Target, a co-chaperone DjlA N-terminal domain-containing protein from an unclassified Bacteroidota: MANKINFKTGLLYLYWLMSGADGQKNFDPEDPEWKTMRMMREHEEISDRDFDSFINLDLGTPDEQLEKVVSSLNNATHAQKVRSLAWMDLVMIADGNIHSKEHELYTKVRQRFNLEEDEIKKDRLSLPSI

Starting antibody Fv: VH: QVQLQESGPGLVKPSETLSLTCTVSGFLEDYAFFHWVRQAPGKGLEWLGVISFTEFTAYNTPFTSRLTISVDTSKNQFSLKLSSVTAADTAVYYCARSEDDDNMHWGQGTLVTVSS VL: EIVLTQSPDFQSVTPKEKVTITCRASQSKGNRLHWYQQKPDQSPKLLIKHDSELESGIPSRFSGSGSGTDFTLTINSLEAEDAATYYCQQYYGVPFTFGQGTKLEIK

The site comprised a target loop, G96 to H99, and the helices around it. Target M92, I93, I98 and Y106 offered nonpolar surface, while D89, H103, K121 and R124 offered polar partners, and the heavy chain made most of the starting contacts. Numbering is sequential along each chain and follows no antibody scheme. Binding was never measured; all structures and outcomes here were computed predictions.

## Mutant 1

In the presence of heavy-chain F33->Y and A58->L and light-chain R32->Y, predicted binding fell far below that of the starting design. Heavy-chain F33 had nestled against target M92, I93 and G96 to I98, and heavy-chain A58 against target I130. The mutant could not be placed reliably, so its contacts offered no explanation.

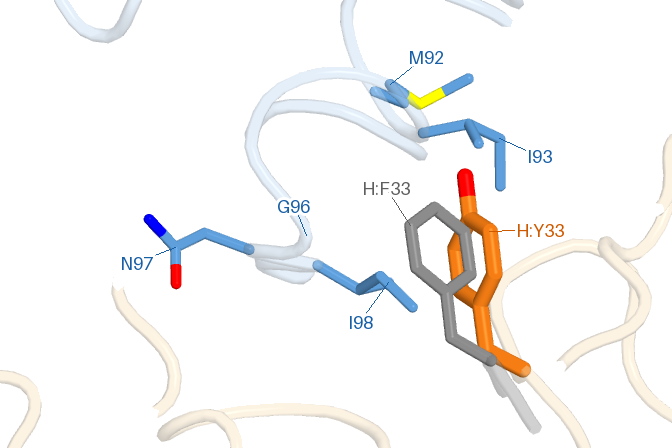
Heavy-chain F33->Y, with the old side chain gray, the new one orange, and target M92, I93 and G96 to I98 blue. Only one of the repeated predictions is pictured each time, with dashes for its possible hydrogen bonds; the description keeps to bonds found in a majority of the models.

## Mutant 2

Next came heavy-chain F56->S with light-chain R32->Y and Y92->N. The prediction was much stronger binding than at the start. Heavy-chain F56 had lain across target D89, L90, I93 and R124; serine kept the I93 contact and hydrogen-bonded to D89. A small hydroxyl probably suited that carboxylate better than a phenyl ring. Neither new light-chain residue held a steady contact, though their contribution could not be excluded. All three edits were carried forward.

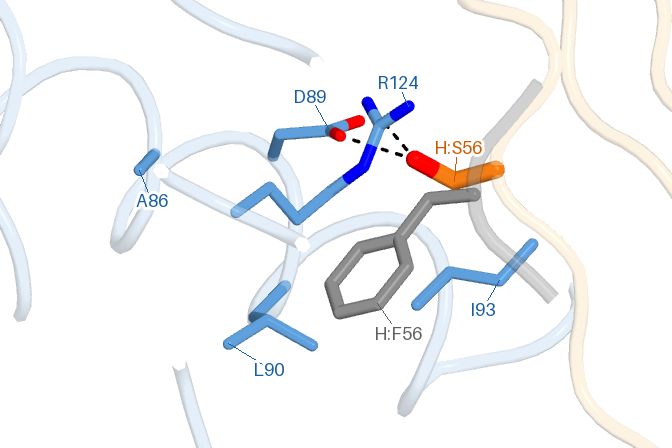
Heavy-chain F56->S beside target D89, L90, I93 and R124.

## Mutant 3

Applied to the best design so far, heavy-chain D100->A and light-chain N92->Y strongly disfavored predicted binding. The aspartate had hydrogen-bonded to both the side chain and backbone of target S100, which a methyl group cannot do. The pose shifted, and a new backbone hydrogen bond from light-chain Y92 to target H99 apparently did not compensate.

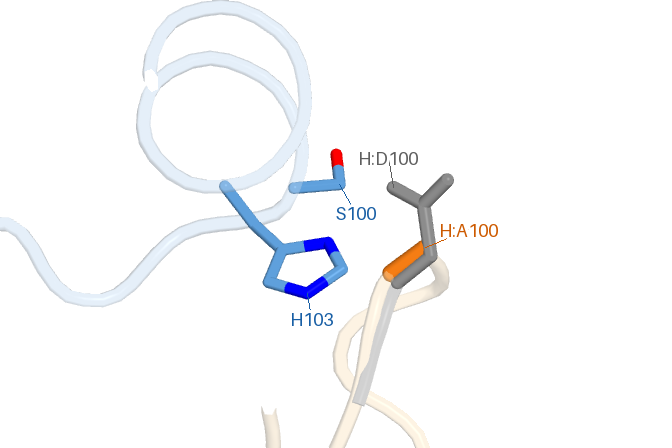
Heavy-chain D100->A near target S100 and H103, with the old binder laid onto the new pose.

## Mutant 4

The outcome of heavy-chain H35->Q and S98->H was a large loss of predicted binding. Glutamine dropped the hydrogen bond that heavy-chain H35 had made to the target G96 backbone. The new histidine reached target I98, but heavy-chain F33 and F53 lost contacts with that loop, possibly through crowding.

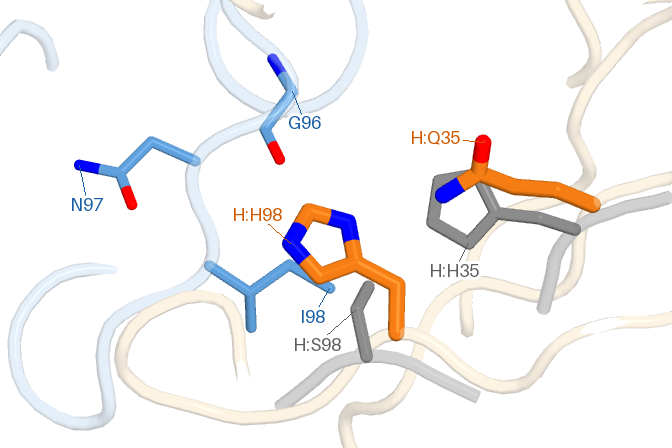
Heavy-chain S98->H and H35->Q beside target G96, N97 and I98.

## Mutant 5

With heavy-chain S98->Q and D100->V present, modelled binding appeared greatly diminished. Glutamine hydrogen-bonded to the target I98 backbone, while valine met target H103 and gave up the bonds to S100. Losing that polar anchor may have contributed to the accompanying shift in pose.

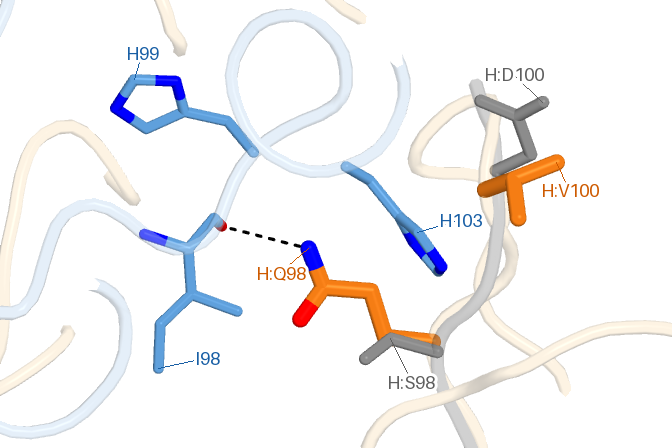
Heavy-chain D100->V and S98->Q near target I98, H99 and H103, with the old binder laid onto the new pose.

## Mutant 6

For heavy-chain F53->I and E99->W, the predicted call was reduced binding. The phenyl ring had sat among target M92, I98, H103 and Y106, whereas isoleucine only grazed E117 and K121 in a shifted pose. Tryptophan settled against target H103, which seemingly did not make up for the lost aromatic packing.

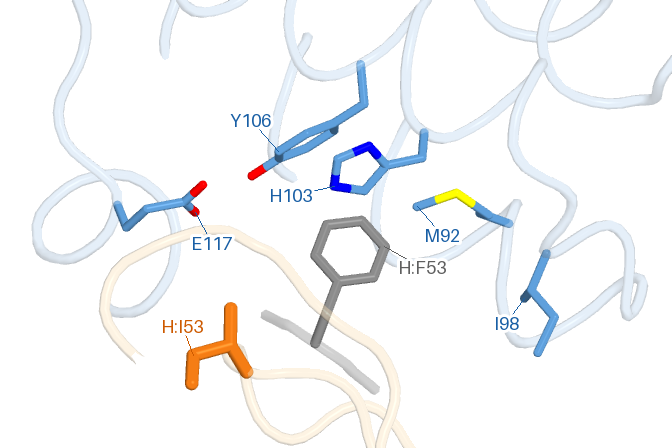
Heavy-chain F53->I with target M92, I98, H103, Y106 and E117.

## Mutant 7

Applied to the best design so far, heavy-chain F33->Y with light-chain G93->S and V94->A was predicted to weaken binding severely. The two light-chain residues had formed backbone-to-backbone hydrogen bonds with target D95 and A94. Replacing the flexible glycine might have strained this pairing, but no dependable pose emerged to show the cause.

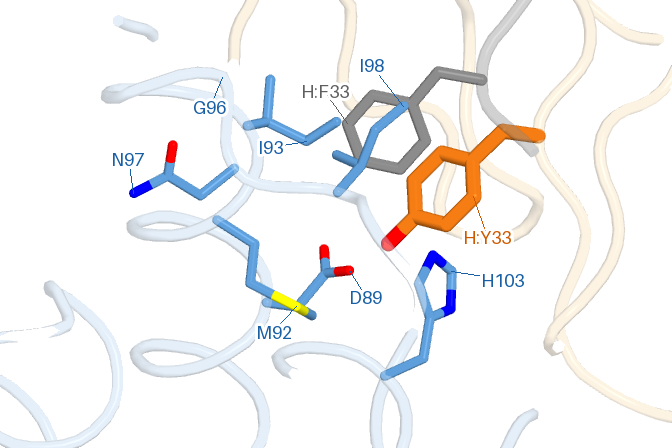
Heavy-chain F33->Y among target M92, I93, G96, N97 and I98.

## Mutant 8

The outcome of heavy-chain T57->F and E99->D was a loss of predicted binding. Both positions only brushed the target before and after, so their own contacts explained little. The effect may have been indirect, since heavy-chain F53 lost its packing against target Y106, as did heavy-chain T54 against target D89.

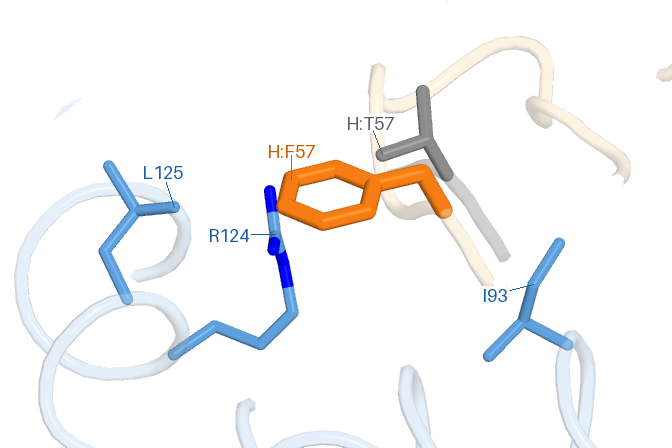
Heavy-chain T57->F near target I93, R124 and L125.

## Mutant 9

In the presence of heavy-chain S56->H, D100->S and D102->S, computed binding dropped sharply. The original residues had hydrogen-bonded to target D89, S100 and H99, respectively. Disturbing these anchors together was a plausible cause, although the mutant's placement was too uncertain to confirm it.

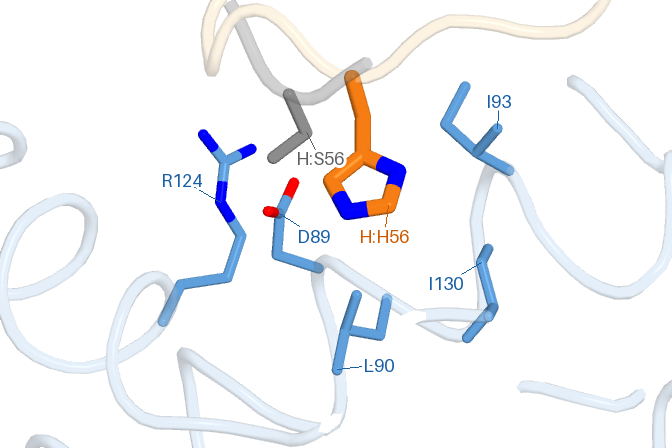
Heavy-chain S56->H beside target D89, L90, I93 and R124.

## Mutant 10

This mutant paired heavy-chain D30->E with T54->N, and the prediction was much weaker binding. Asparagine preserved threonine's hydrogen bond to target D89 but not its packing against D89 and Y106, and heavy-chain F53 also left target Y106. Heavy-chain D30 had only skimmed target H103, so the loss of nonpolar contact around heavy-chain position 54 seemed the likelier cause.

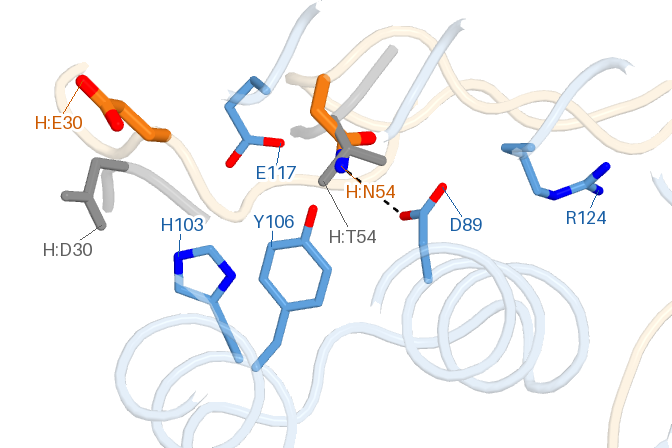
Heavy-chain T54->N and D30->E with target D89, H103 and Y106.

## Mutant 11

Applied to the best design so far, heavy-chain F33->Y and T54->L favored predicted binding. Leucine gave up the hydrogen bond to target D89 but still lay against D89 and Y106, and also reached I120, K121 and R124. Its larger hydrocarbon surface probably suited the ring and long aliphatic segments there.

The pose shifted: heavy-chain Y33 kept only target I93 and I98, while heavy-chain Y31 left target I98 and S100 to meet M92 and hydrogen-bond to D89. F33->Y had also appeared in two much poorer mutants, so its effect may have depended on context, and neither edit could be credited alone. Both were carried forward.

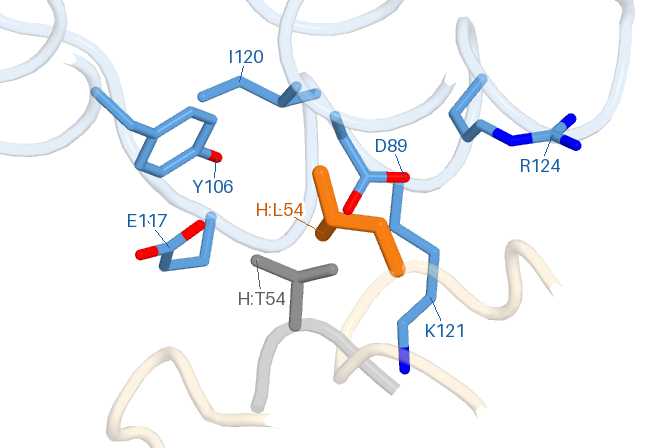
Heavy-chain T54->L among target D89, Y106, I120, K121 and R124.

## Mutant 12

The outcome of heavy-chain E55->G with light-chain G93->S and V94->A was a large predicted loss of binding against mutant 11. Glycine removed a salt bridge to target K121 and packing against K121 and L125, a likely cost. Both light-chain positions stayed near target G96, with alanine making a backbone hydrogen bond to it.

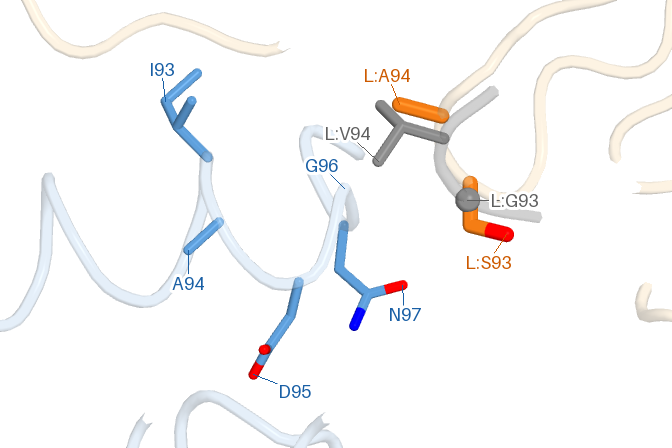
Light-chain V94->A and G93->S along target I93 to N97.

## Mutant 13

With heavy-chain D101->G and light-chain F96->L present, modelled binding appeared much diminished. The phenylalanine had rested on target I98, where the smaller leucine made no lasting contact. Heavy-chain D101 had hardly met the target, but glycine may have loosened CDR-H3, whose E99 came off target H103.

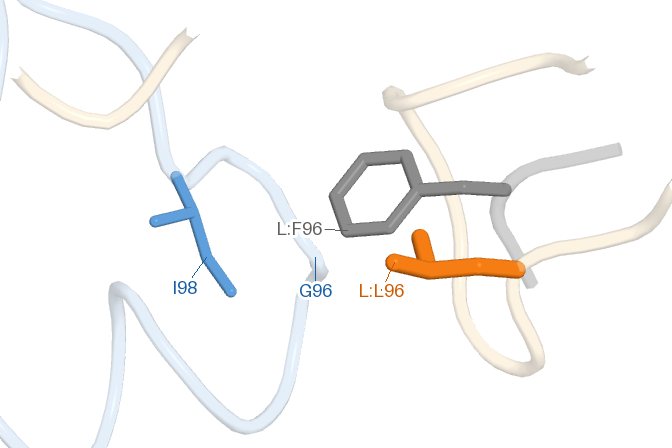
Light-chain F96->L beside target G96 and I98.

## Mutant 14

For heavy-chain Y31->L and L54->F with light-chain Y32->Q, the predicted call was greatly reduced binding. Lacking tyrosine's reach and hydroxyl, heavy-chain L31 lost target M92 and the hydrogen bond to D89, the most visible candidate cause. Heavy-chain F54 kept leucine's partners and added target E117, and light-chain Q32 stayed on target H99.

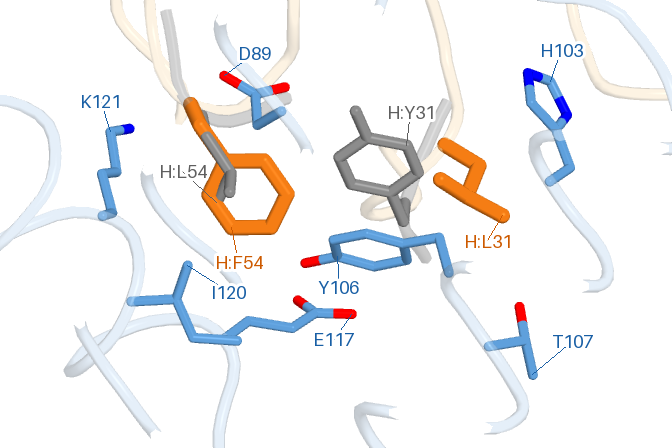
Heavy-chain L54->F and Y31->L with target D89, H103, Y106, E117, I120 and K121.

## Mutant 15

Applied to the best design so far, heavy-chain D100->Y and light-chain Y32->L strongly disfavored computed binding. The positions still met target H103 and H99, respectively, so their direct contacts did not explain the result. Elsewhere, heavy-chain Y31 and F53 lost backbone hydrogen bonds to target H103 and K121.

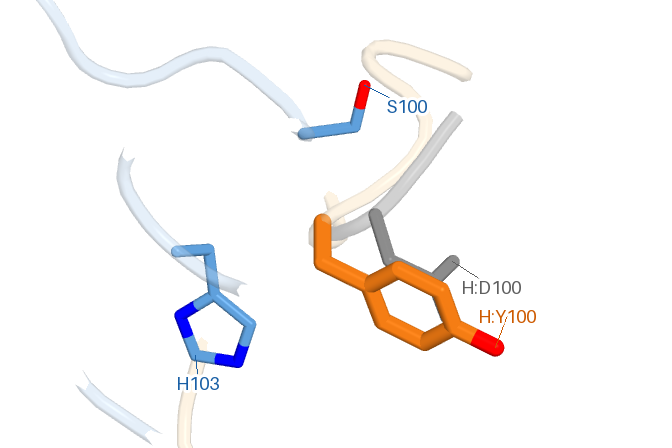
Heavy-chain D100->Y beside target S100 and H103.

## Mutant 16

The outcome of heavy-chain Y31->K and D100->V with light-chain G93->S was a steep fall in predicted binding. Lysine held on to target H103 but, despite its positive charge, did not engage D89, and it lost M92 and Y106. This suggested that the ring mattered as well as the hydrogen bond. Valine exchanged packing against target H103 for a backbone hydrogen bond to S100, and the light-chain serine remained peripheral.

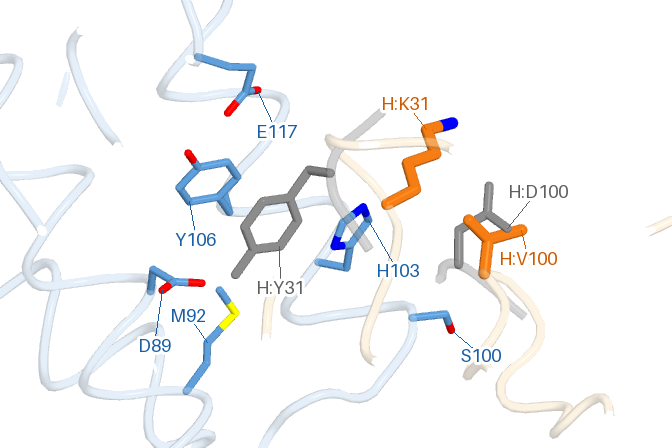
Heavy-chain Y31->K and D100->V with target D89, M92, S100, H103 and Y106.

## Mutant 17

In the presence of heavy-chain E99->D and light-chain E55->Q and V94->A, predicted binding was far weaker. Aspartate no longer reached target H103, and alanine lost target G96; light-chain position 55 had no stable contact either way. The shorter side chains may have unsettled the wider interface, as heavy-chain Y31 also let go of target D89.

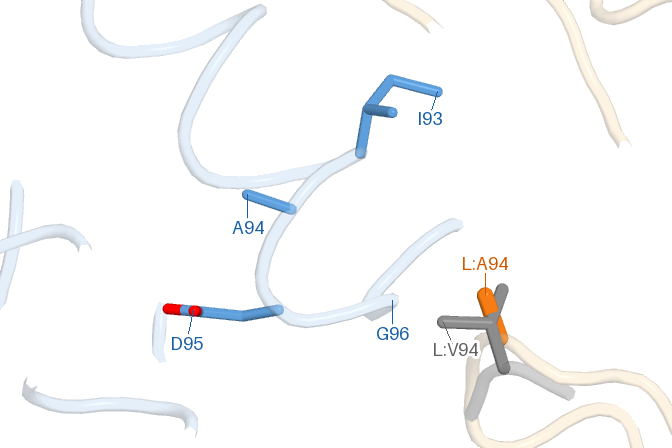
Light-chain V94->A beside target I93 to G96.

## Overall best design

Mutant 11 was the best design, with predicted binding far better than at the start and a confidently modelled interface. It carried heavy-chain F33->Y, T54->L and F56->S, and light-chain R32->Y and Y92->N.

Final sequence: VH: QVQLQESGPGLVKPSETLSLTCTVSGFLEDYAYFHWVRQAPGKGLEWLGVISFLESTAYNTPFTSRLTISVDTSKNQFSLKLSSVTAADTAVYYCARSEDDDNMHWGQGTLVTVSS VL: EIVLTQSPDFQSVTPKEKVTITCRASQSKGNYLHWYQQKPDQSPKLLIKHDSELESGIPSRFSGSGSGTDFTLTINSLEAEDAATYYCQQYNGVPFTFGQGTKLEIK

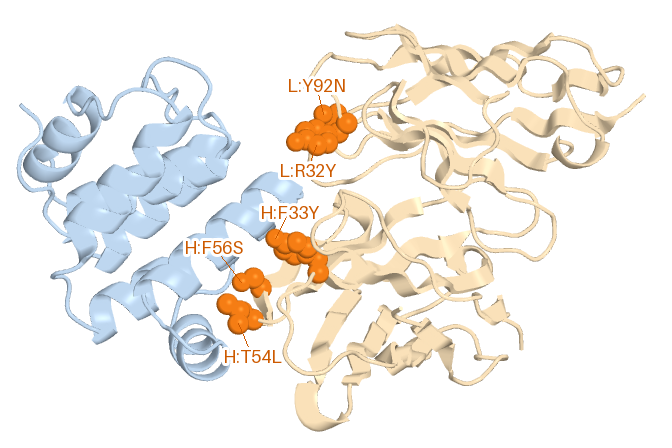
The final complex, with the target pale blue, the binder pale orange, and side chains that differ from the start as orange spheres.

## What the target wanted

Against the target helices, the predictions favored nonpolar packing combined with hydroxyl partners for D89. Heavy-chain Y31 supplied both, and heavy-chain S52 and S56 added small hydrogen-bond donors. Heavy-chain L54 provided aliphatic bulk by target Y106 and I120, and acidic heavy-chain E55 paired with target K121.

Around the target loop, they favored aromatic rings, with heavy-chain Y33 and light-chain F96 on target I98, and light-chain Y32 and Y91 on target H99. Acidic heavy-chain E99, D100 and D102 together covered target H99, S100 and H103.

The predictions disfavored mutants that removed the rings at heavy-chain 31 or 53 or light-chain 96, enlarged heavy-chain S98, replaced heavy-chain E55 or the CDR-H3 acids, or altered light-chain G93 or V94. Every mutant combined edits, so these preferences for individual positions remained inferences.